Substitutions in an antibody Fv modelled against TnpV protein from Eubacteriales

Target sequence (residues unprefixed): MELKDTIDLMTSEDYKDRFKAEYYQTKIRYDKLHKMLVKNEAGVLDFTPTVPISKLMEQKRYMGEYLRMLEIRAAIENIDL

Starting Fv (heavy chain H: and light chain L:, each numbered sequentially): VH: EVQLVESGGGLIQPGGSLRLSCVVSGFTIRNYNMSWIRQAPGKGLEWVSVIGRRGATYYADSVKGRFTISRDSSQNTLYLQMNSLRAEDTAVYYCARINKVLDAWGQGTLVTVSS VL: DIQMTQSPSPLSASVGDRVTITCQASQDVAFFVNWYQQKPGKAPKLLIHDASSLQAGVPSRFSGSGSGTDFTFTISSLQPEDIATYYCQQDYGVIYTFGGGTKVEIK

The predicted pose of the binder on its target:
């Protein structure tokens, strides 16, 4: 799923769809950041990040915590992710 | 304008050695991760090795300890040193550039390992 | 190593048919699967990156989808020039792995 595939969810009148959009948009960005940080540590990243790696690692941690909370809320609200 | 040209393939006996070369043009090899991928006759693609921009190297298990990827930035050339060759190493060997994905490939050079 | 299991192989279809190829990863690779086309005697050509993102200049009849372990590549209406072998490839880990390939032939 790409970010563009979440547009209909994001603009839906159903709040459960809008919740899914937020979750998927965050998950997509998190997965890209995770892959980038892994490749950088392994020495096979194909570009040089302009932001310090330590800040990007912090960002990934915050996004992961946010995704965990969205998963908990989805379970409570019976939203099928 | 981007070109990758492999050479150095040929017929070799099991246990022998070959060095493949990949001369690139249209980009500076130092700025990219580079990879070797091979394809046995009538078979699928198999990733062989990668060298990162900063010099980190990784290998498929099937070639670990026998093959060495390297580059010479002054000659804009990627190398694959293949030692202790086996019949299962028989393949067309492709050189490829990594720009997020394997976005540019050479034509390949054939290595045949046979008695 | 992450293994990529591709099916069917081979595949025969008629011009105009919808063609579907699947790829299964041995572990979760998020959406980091690429699809390549290889015509006989030629080097592979990238068609789709990150499961569903079409490369510039690639016809819109090609599409991809999936995440996690299950991925699908589709040609919505097979054309004669689409005769080729198609490969999936994971780009999640430090090393890359390809699926076994699907040779698409005109019936």
């Amino acid at each position: 799923m790409e970010l563009k595939d979440t547009i209909d969810l994001m603009t839906s009148e159903d709040y459960k769809d809008r919740f899914k959009a937020e979750y998927y948009q965050t998950k997509i960005r998190y997965d890209k950041l995770h892959k980038m940080l892994v490749k950088n540590e392994a020495g096979v990243l194909d570009f040089t990040p302009t932001v310090p790696i330590s800040k990007l690692m912090e960002q990934k941690r915050y996004m992961g915590e946010y995704l965990r909370m969205l998963e908990i809320r989805a379970a409570i609200e019976n939203i099928d992710l | 304008e981007v070109q990758l040209v492999e050479s150095g393939g040929g017929l070799i006996q099991p246990g022998g050695s070959l060095r493949l070369s990949c001369v690139v043009s249209g980009f500076t090899i130092r700025n990219y991760n580079m990879s070797w991928i091979r394809q046995a006759p009538g078979k699928g693609l198999e990733w062989v090795s990668v060298i990162g921009r900063r010099g980190a190297t990784y290998y498929a298990d099937s070639v670990k300890g026998r093959f060495t990827i390297s580059r010479d930035s002054s000659q804009n050339t990627l190398y694959l040193q293949m030692n202790s060759l086996r019949a299962e190493d028989t393949a067309v060997y492709y050189c490829a550039r990594i720009n997020k994905v394997l976005d540019a490939w050479g034509q390949g050079t054939l290595v045949t390992v046979s008695s | 190593d992450i293994q990529m299991t591709q099916s069917p192989s081979p595949l025969s279809a008629s011009v105009g048919d919808r063609v579907t190829i699947t790829c299964q990863a041995s572990q979760d690779v998020a959406f980091f699967v690429n699809w390549y086309q290889q015509k006989p005697g030629k080097a592979p050509k990238l068609l789709i990156h990150d499961a569903s993102s079409l490369q510039a200049g690639v016809p819109s009849r090609f599409s991809g989808s999936g995440s996690g372990t299950d991925f699908t590549f589709t040609i919505s209406s097979l054309q004669p020039e689409d005769i080729a072998t198609y490969y999936c490839q994971q780009d999640y880990g430090v090393i890359y792995t390809f699926g076994g390939g699907t040779k698409v032939e005109i019936k």

All structures and binding effects described here were computed rather than measured.

1. The first step combined H:p.Tyr58Phe and L:p.Phe32Leu. H:Tyr58 had hydrogen-bonded to the Ala42 backbone and packed against Ala42 and Val44, while L:Phe32 lay against Asp31, Lys32 and Lys35. The pair was predicted to diminish binding sharply. No reliable pose emerged; loss of either the hydroxyl or the light-chain ring could have been responsible.

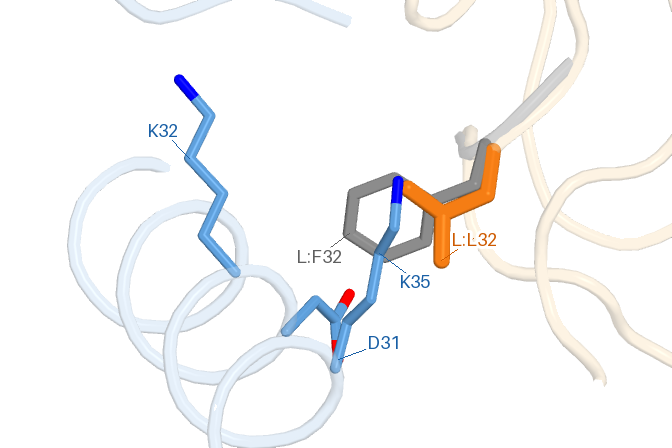
L:p.Phe32Leu laid onto the earlier pose near Asp31, Lys32 and Lys35, with the old side chain gray, the new one orange and target residues blue. In every panel, a dashed line is a polar contact in that particular model; some don't hold up in repeat predictions, and the text doesn't count them.

2. H:p.Ala56Lys, H:p.Lys100Ser and L:p.Tyr96Trp replaced residues that, respectively, packed against Gly43, made a main-chain hydrogen bond to Asp46 and grazed Lys39. Together they were predicted to be neutral and were not kept. All three contacts persisted, and L:Val94 additionally reached Val44. A main-chain bond can plausibly survive such a change of side chain.

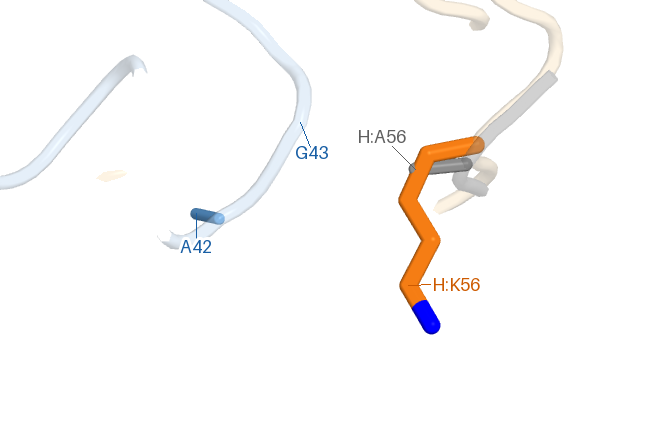
H:p.Ala56Lys beside Ala42 and Gly43.

3. H:p.Gly52Trp altered a residue just skirting Gly43 and Val44, and H:p.Tyr58Leu removed the tyrosine bonded to Ala42. This step was computed to be highly unfavorable. The complex could not be modelled confidently, perhaps because tryptophan crowded the target loop or leucine offered no hydrogen bond.

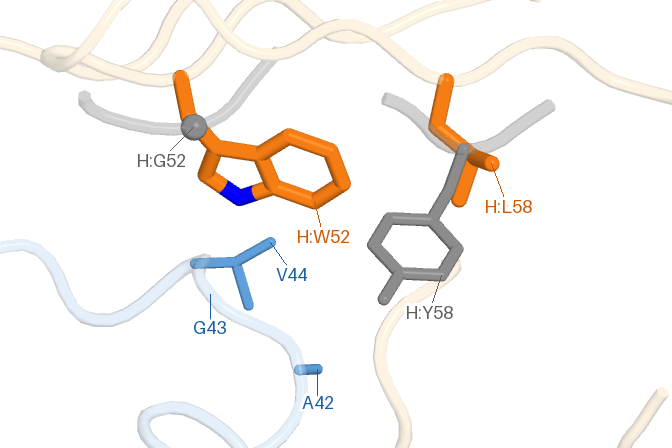
H:p.Tyr58Leu and H:p.Gly52Trp with Ala42, Gly43 and Val44.

4. H:p.Gly52Ile enlarged the same glycine, while L:p.Phe32Tyr added a hydroxyl to the ring against Asp31, Lys32 and Lys35. A large loss of binding was predicted. With no dependable pose, crowding at either site remained only a possible explanation.

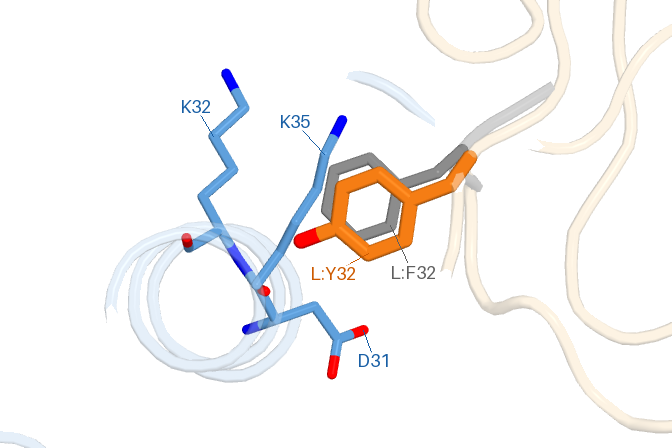
L:p.Phe32Tyr laid onto the earlier pose near Asp31, Lys32 and Lys35.

5. L:p.Val29Ile changed a residue without steady target contact, and L:p.Asp50Glu lengthened an acid that scarcely reached Lys32 and Lys35. The pair was predicted to boost binding, and this variant became the working design. L:Glu50 formed a salt bridge with Lys32, probably thanks to its extra methylene, while L:Ile29 still made no steady contact. L:Asp91 traded its salt bridge with Lys39 for a main-chain hydrogen bond, and L:Tyr92 stopped packing against His34.

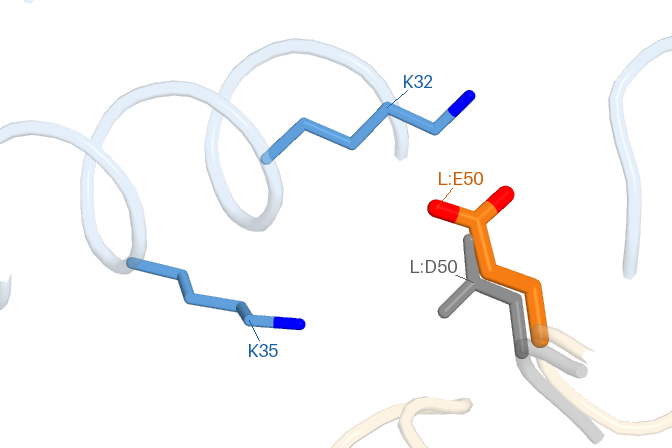
L:p.Asp50Glu near Lys32 and Lys35.

6. L:p.Phe31Ser removed a ring resting on Ile28, Asp31 and Lys32, and L:p.Ser52Val replaced a serine hydrogen-bonded to Glu2. The combination was predicted to be deleterious. L:Ser31 only brushed Met1, and L:Val52 touched Glu2 without bonding to it, so both lost packing and a lost polar contact may have contributed.

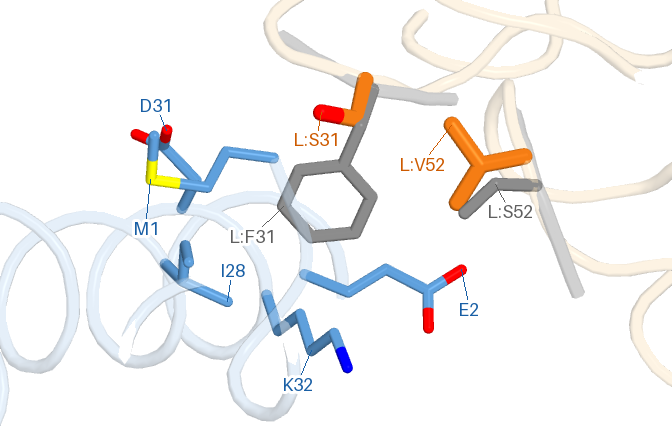
L:p.Phe31Ser and L:p.Ser52Val with Met1, Glu2, Ile28, Asp31 and Lys32.

7. H:p.Ala56Arg, at the residue touching Gly43, came with H:p.Asn99Gln and L:p.Tyr96Asp, at residues barely reaching Asp46 and Lys39, respectively. Computed to be favorable, all three entered the working design. H:Arg56 packed against Ala42 and Gly43 and hydrogen-bonded to the Ala42 backbone, while the other two stayed peripheral. Its guanidinium group, well suited to backbone carbonyls, was a plausible but unisolated source of the gain.

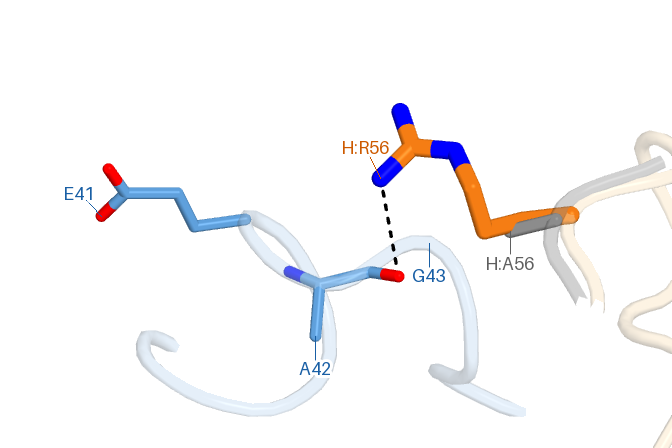
H:p.Ala56Arg beside Glu41, Ala42 and Gly43.

8. H:p.Arg56Pro removed that arginine from Ala42 and Gly43, and L:p.Ala30Tyr enlarged a residue packed against Asp31. Binding was predicted to diminish greatly. No credible pose was found; proline may have distorted the second heavy-chain loop, or tyrosine may have lacked room.

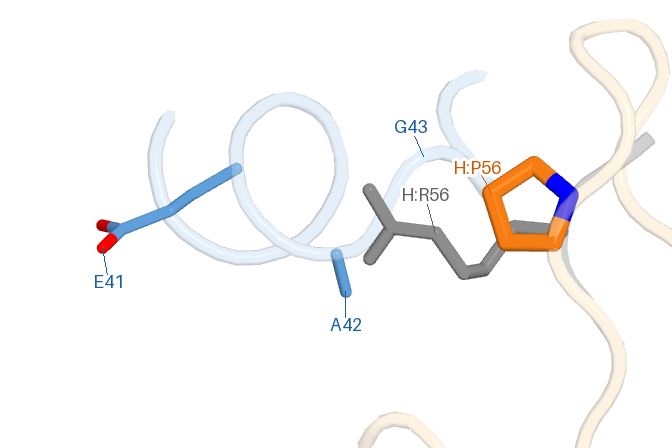
H:p.Arg56Pro near Glu41, Ala42 and Gly43.

9. H:p.Ile98Arg placed a charge at a residue marginally touching Asp46, and L:p.Phe32Trp expanded the ring against Asp31, Lys32 and Lys35. This step was predicted to be strongly deleterious. The pose was again uncertain, as with both earlier replacements of L:Phe32, suggesting a close fit there, although none was tested alone.

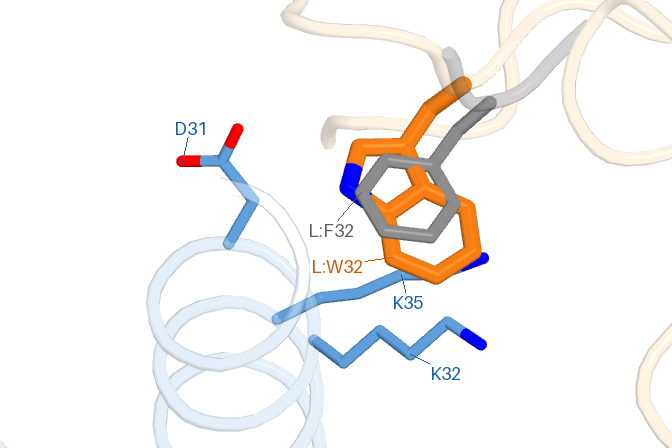
L:p.Phe32Trp with Asp31, Lys32 and Lys35.

10. L:p.Phe31Tyr modified the ring on Ile28 and Lys32, and L:p.Gly93Thr added a side chain where the main chain bonded to Lys39. The predicted effect was neutral, leaving the working design unchanged. L:Tyr31 packed against Ile28 and hydrogen-bonded to its backbone, perhaps offsetting lost packing on Lys32. L:Thr93 preserved the bond to Lys39.

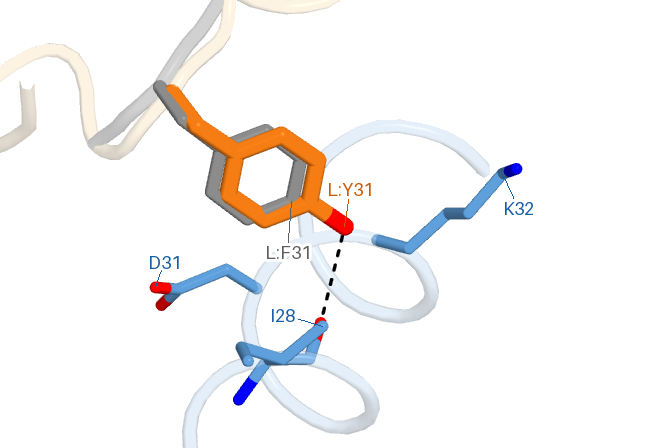
L:p.Phe31Tyr beside Ile28, Asp31 and Lys32.

11. H:p.Gly52Lys and L:p.Ala30Lys introduced long, basic side chains at small residues lying near Gly43 and Val44 and against Asp31, respectively. The result was computed to be very unfavorable. No trustworthy pose remained, despite the nearby acid Asp31. Every enlargement at either position had fared similarly, consistent with limited space at one or both.

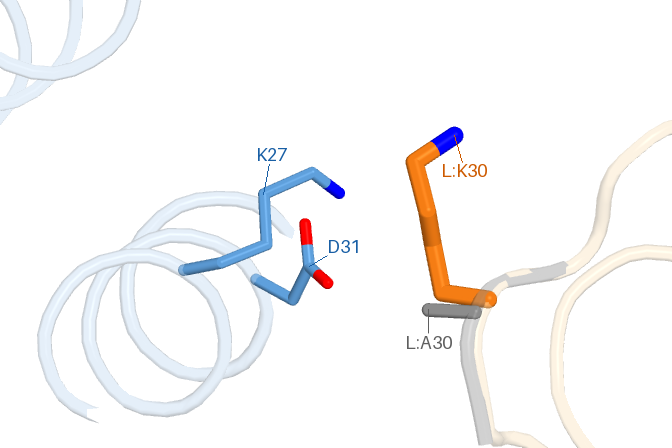
L:p.Ala30Lys laid onto the earlier pose near Lys27 and Asp31.

12. H:p.Val50Pro changed a residue lightly touching Val44. Its partner, L:p.Asp91Tyr, replaced an acid that formed a salt bridge with Lys35 and main-chain bonds to Lys35 and Lys39. The two were predicted to diminish binding severely. The model gave no settled pose, possibly reflecting the lost charge pair or a strand disrupted by proline.

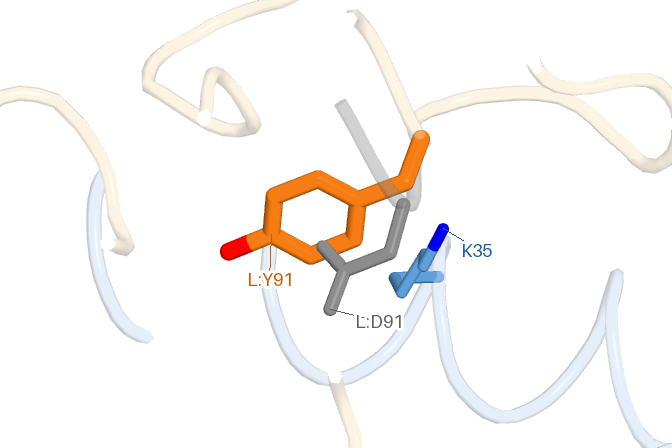
L:p.Asp91Tyr next to Lys35.

13. H:p.Arg53Glu reversed the charge of a residue that packed against Asp46 and Phe47 and hydrogen-bonded to Thr48 and the Phe47 backbone. H:p.Arg56Gly removed the side chain on Ala42 and Gly43. A strongly deleterious effect was predicted. Both new residues made only glancing contacts, and a new bond from H:Arg54 to Asn40 evidently did not compensate. Glutamate cannot donate arginine's hydrogen bonds and may have been repelled by Asp46.

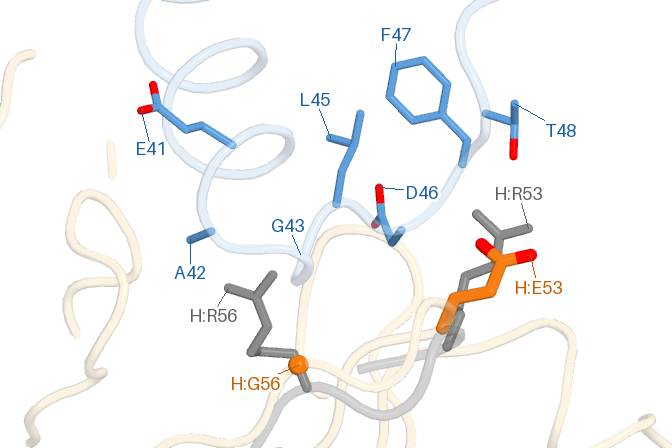
H:p.Arg53Glu and H:p.Arg56Gly along Glu41 to Gly43 and Leu45 to Thr48.

14. H:p.Tyr58His exchanged the ring that bonded to Ala42 and packed against Ala42 and Val44, while L:p.Ile95Lys altered a residue with no steady target contact. This step was predicted to be beneficial, and both substitutions were carried forward. H:His58 lost the packing but kept the hydrogen bond, which phenylalanine and leucine could not have donated. L:Lys95 made no steady contact. H:Val50 now packed against Val44 and L:Asp96 formed a salt bridge with Lys39, so the gain may have been indirect.

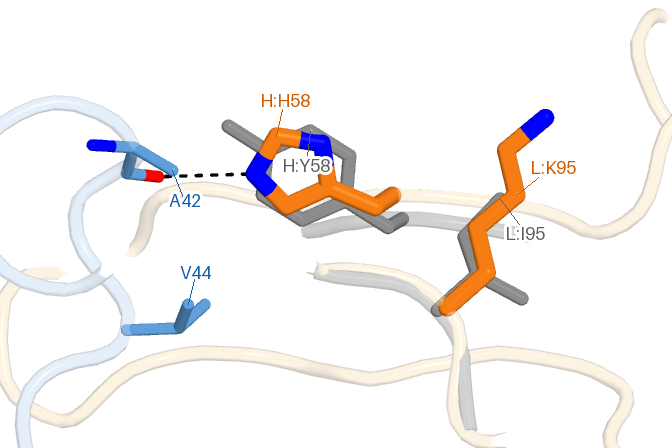
H:p.Tyr58His and L:p.Ile95Lys, shown with Ala42 and Val44.

15. H:p.Arg56Gln replaced the arginine, which by now packed against Ala42 and Gly43 without its hydrogen bond, and L:p.Gly93Arg changed the glycine bonded to Lys39. The pair was computed to be unfavorable. H:Gln56 retained only Gly43. L:Arg93 kept its main-chain bond, but L:Val94 shifted from Ala42 to Val44, and the links from L:Asp96 to Lys39 and L:Tyr92 to His34 weakened or broke. Added positive charge near Lys39 may have unsettled this loop.

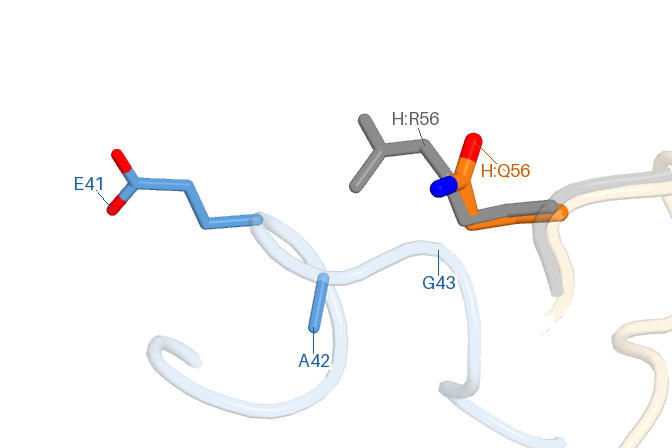
H:p.Arg56Gln near Glu41, Ala42 and Gly43.

16. H:p.Arg56Lys conserved the charge beside Ala42 and Gly43, while L:p.Tyr92Glu removed a ring that packed against and hydrogen-bonded to His34. Binding was predicted to diminish. H:Lys56 packed only against Gly43, L:Glu92 hardly engaged the target, and the L:Asp96 salt bridge disappeared, although H:Arg54 gained a bond to Thr48. Charge alone seemed unable to replace the shape of one or both original residues.

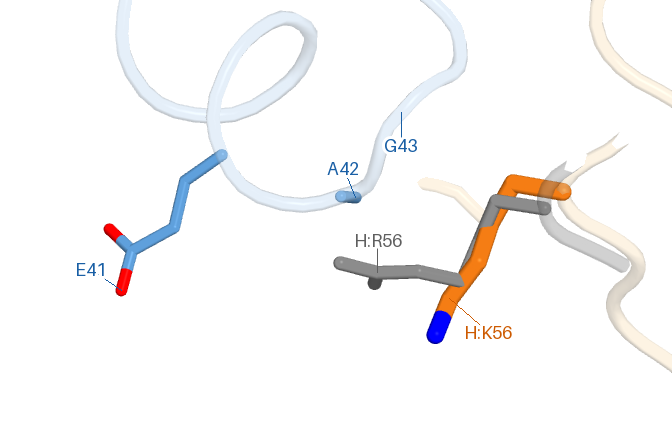
H:p.Arg56Lys with Glu41, Ala42 and Gly43.

17. L:p.Ser52Arg replaced the serine bonded to Glu2, and L:p.Val94Gln the valine packed against Ala42. These substitutions were predicted to be deleterious. L:Arg52 gained a salt bridge with Asp5 but, like valine earlier, merely packed against Glu2, while L:Gln94 made only faint contacts. The exposed ion pair probably did not repay the lost hydrogen bond and nonpolar packing.

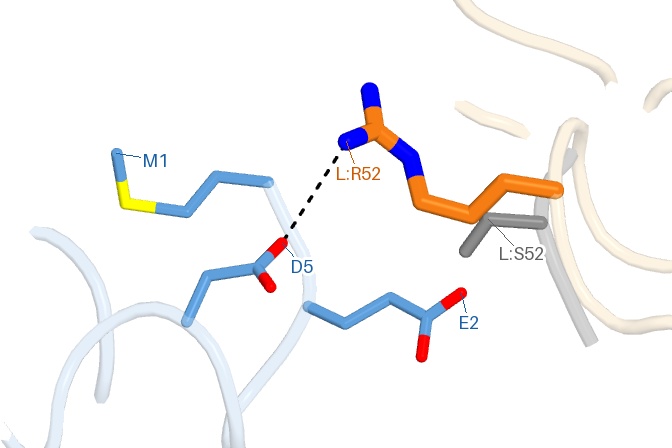
L:p.Ser52Arg near Met1, Glu2 and Asp5.

18. H:p.Lys100Arg altered the residue whose main chain bonded to Asp46, and L:p.Phe31Leu replaced the ring on Ile28 and Lys32. The outcome was computed to be unfavorable. H:Arg100 kept its bond, whereas L:Leu31 only grazed Met1 and Ile28. With the serine and tyrosine results, this suggested a preference for an aromatic ring at light-chain position 31.

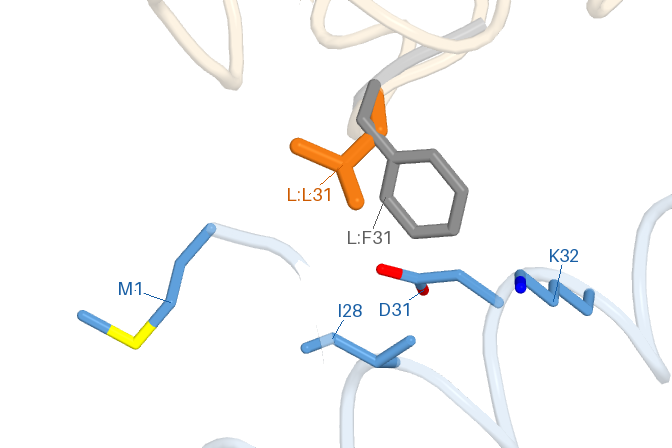
L:p.Phe31Leu with Met1, Ile28, Asp31 and Lys32.

The best design came from step 14 and carried H:p.Ala56Arg, H:p.Tyr58His, H:p.Asn99Gln, L:p.Val29Ile, L:p.Asp50Glu, L:p.Ile95Lys and L:p.Tyr96Asp. It was predicted to bind far better than the starting Fv, with a confidently modelled interface.

Final Fv: VH: EVQLVESGGGLIQPGGSLRLSCVVSGFTIRNYNMSWIRQAPGKGLEWVSVIGRRGRTHYADSVKGRFTISRDSSQNTLYLQMNSLRAEDTAVYYCARIQKVLDAWGQGTLVTVSS VL: DIQMTQSPSPLSASVGDRVTITCQASQDIAFFVNWYQQKPGKAPKLLIHEASSLQAGVPSRFSGSGSGTDFTFTISSLQPEDIATYYCQQDYGVKDTFGGGTKVEIK

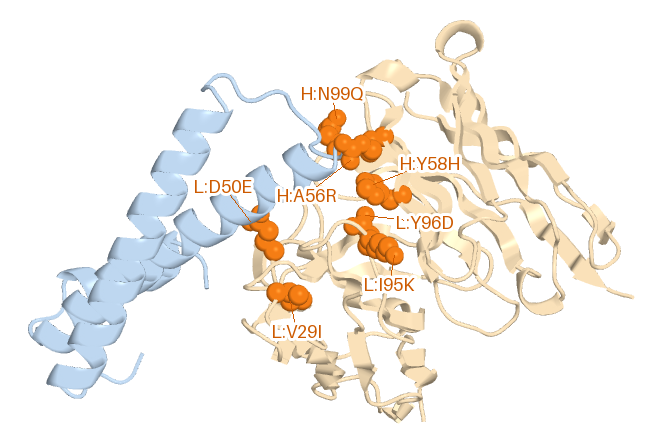
The final complex, with the target pale blue, the binder pale orange and side chains differing from the start as orange spheres.

Although no substitution was tested alone, the predictions favored a consistent pattern. The target's lysine-rich helical face suited light-chain acids and rings: L:Glu50, L:Asp91 and L:Asp96 paired with Lys32, Lys35 and Lys39, respectively, while L:Phe31 (or tyrosine), L:Phe32 and L:Tyr92 covered the stretch from Ile28 to Lys35. Glu2 suited the small polar L:Ser52 and L:Ser53. The segment from Ala42 to Thr48 favored hydrogen-bonding partners for its backbone, namely H:Asn33, H:Arg53 and H:His58, with packing from H:Arg56, H:Val50 and L:Val94. The predictions argued against enlarging H:Gly52 or L:Ala30, replacing L:Phe32, removing the donor at heavy-chain position 58, putting proline in or beside the second heavy-chain loop, or reversing the charge of H:Arg53 next to Asp46.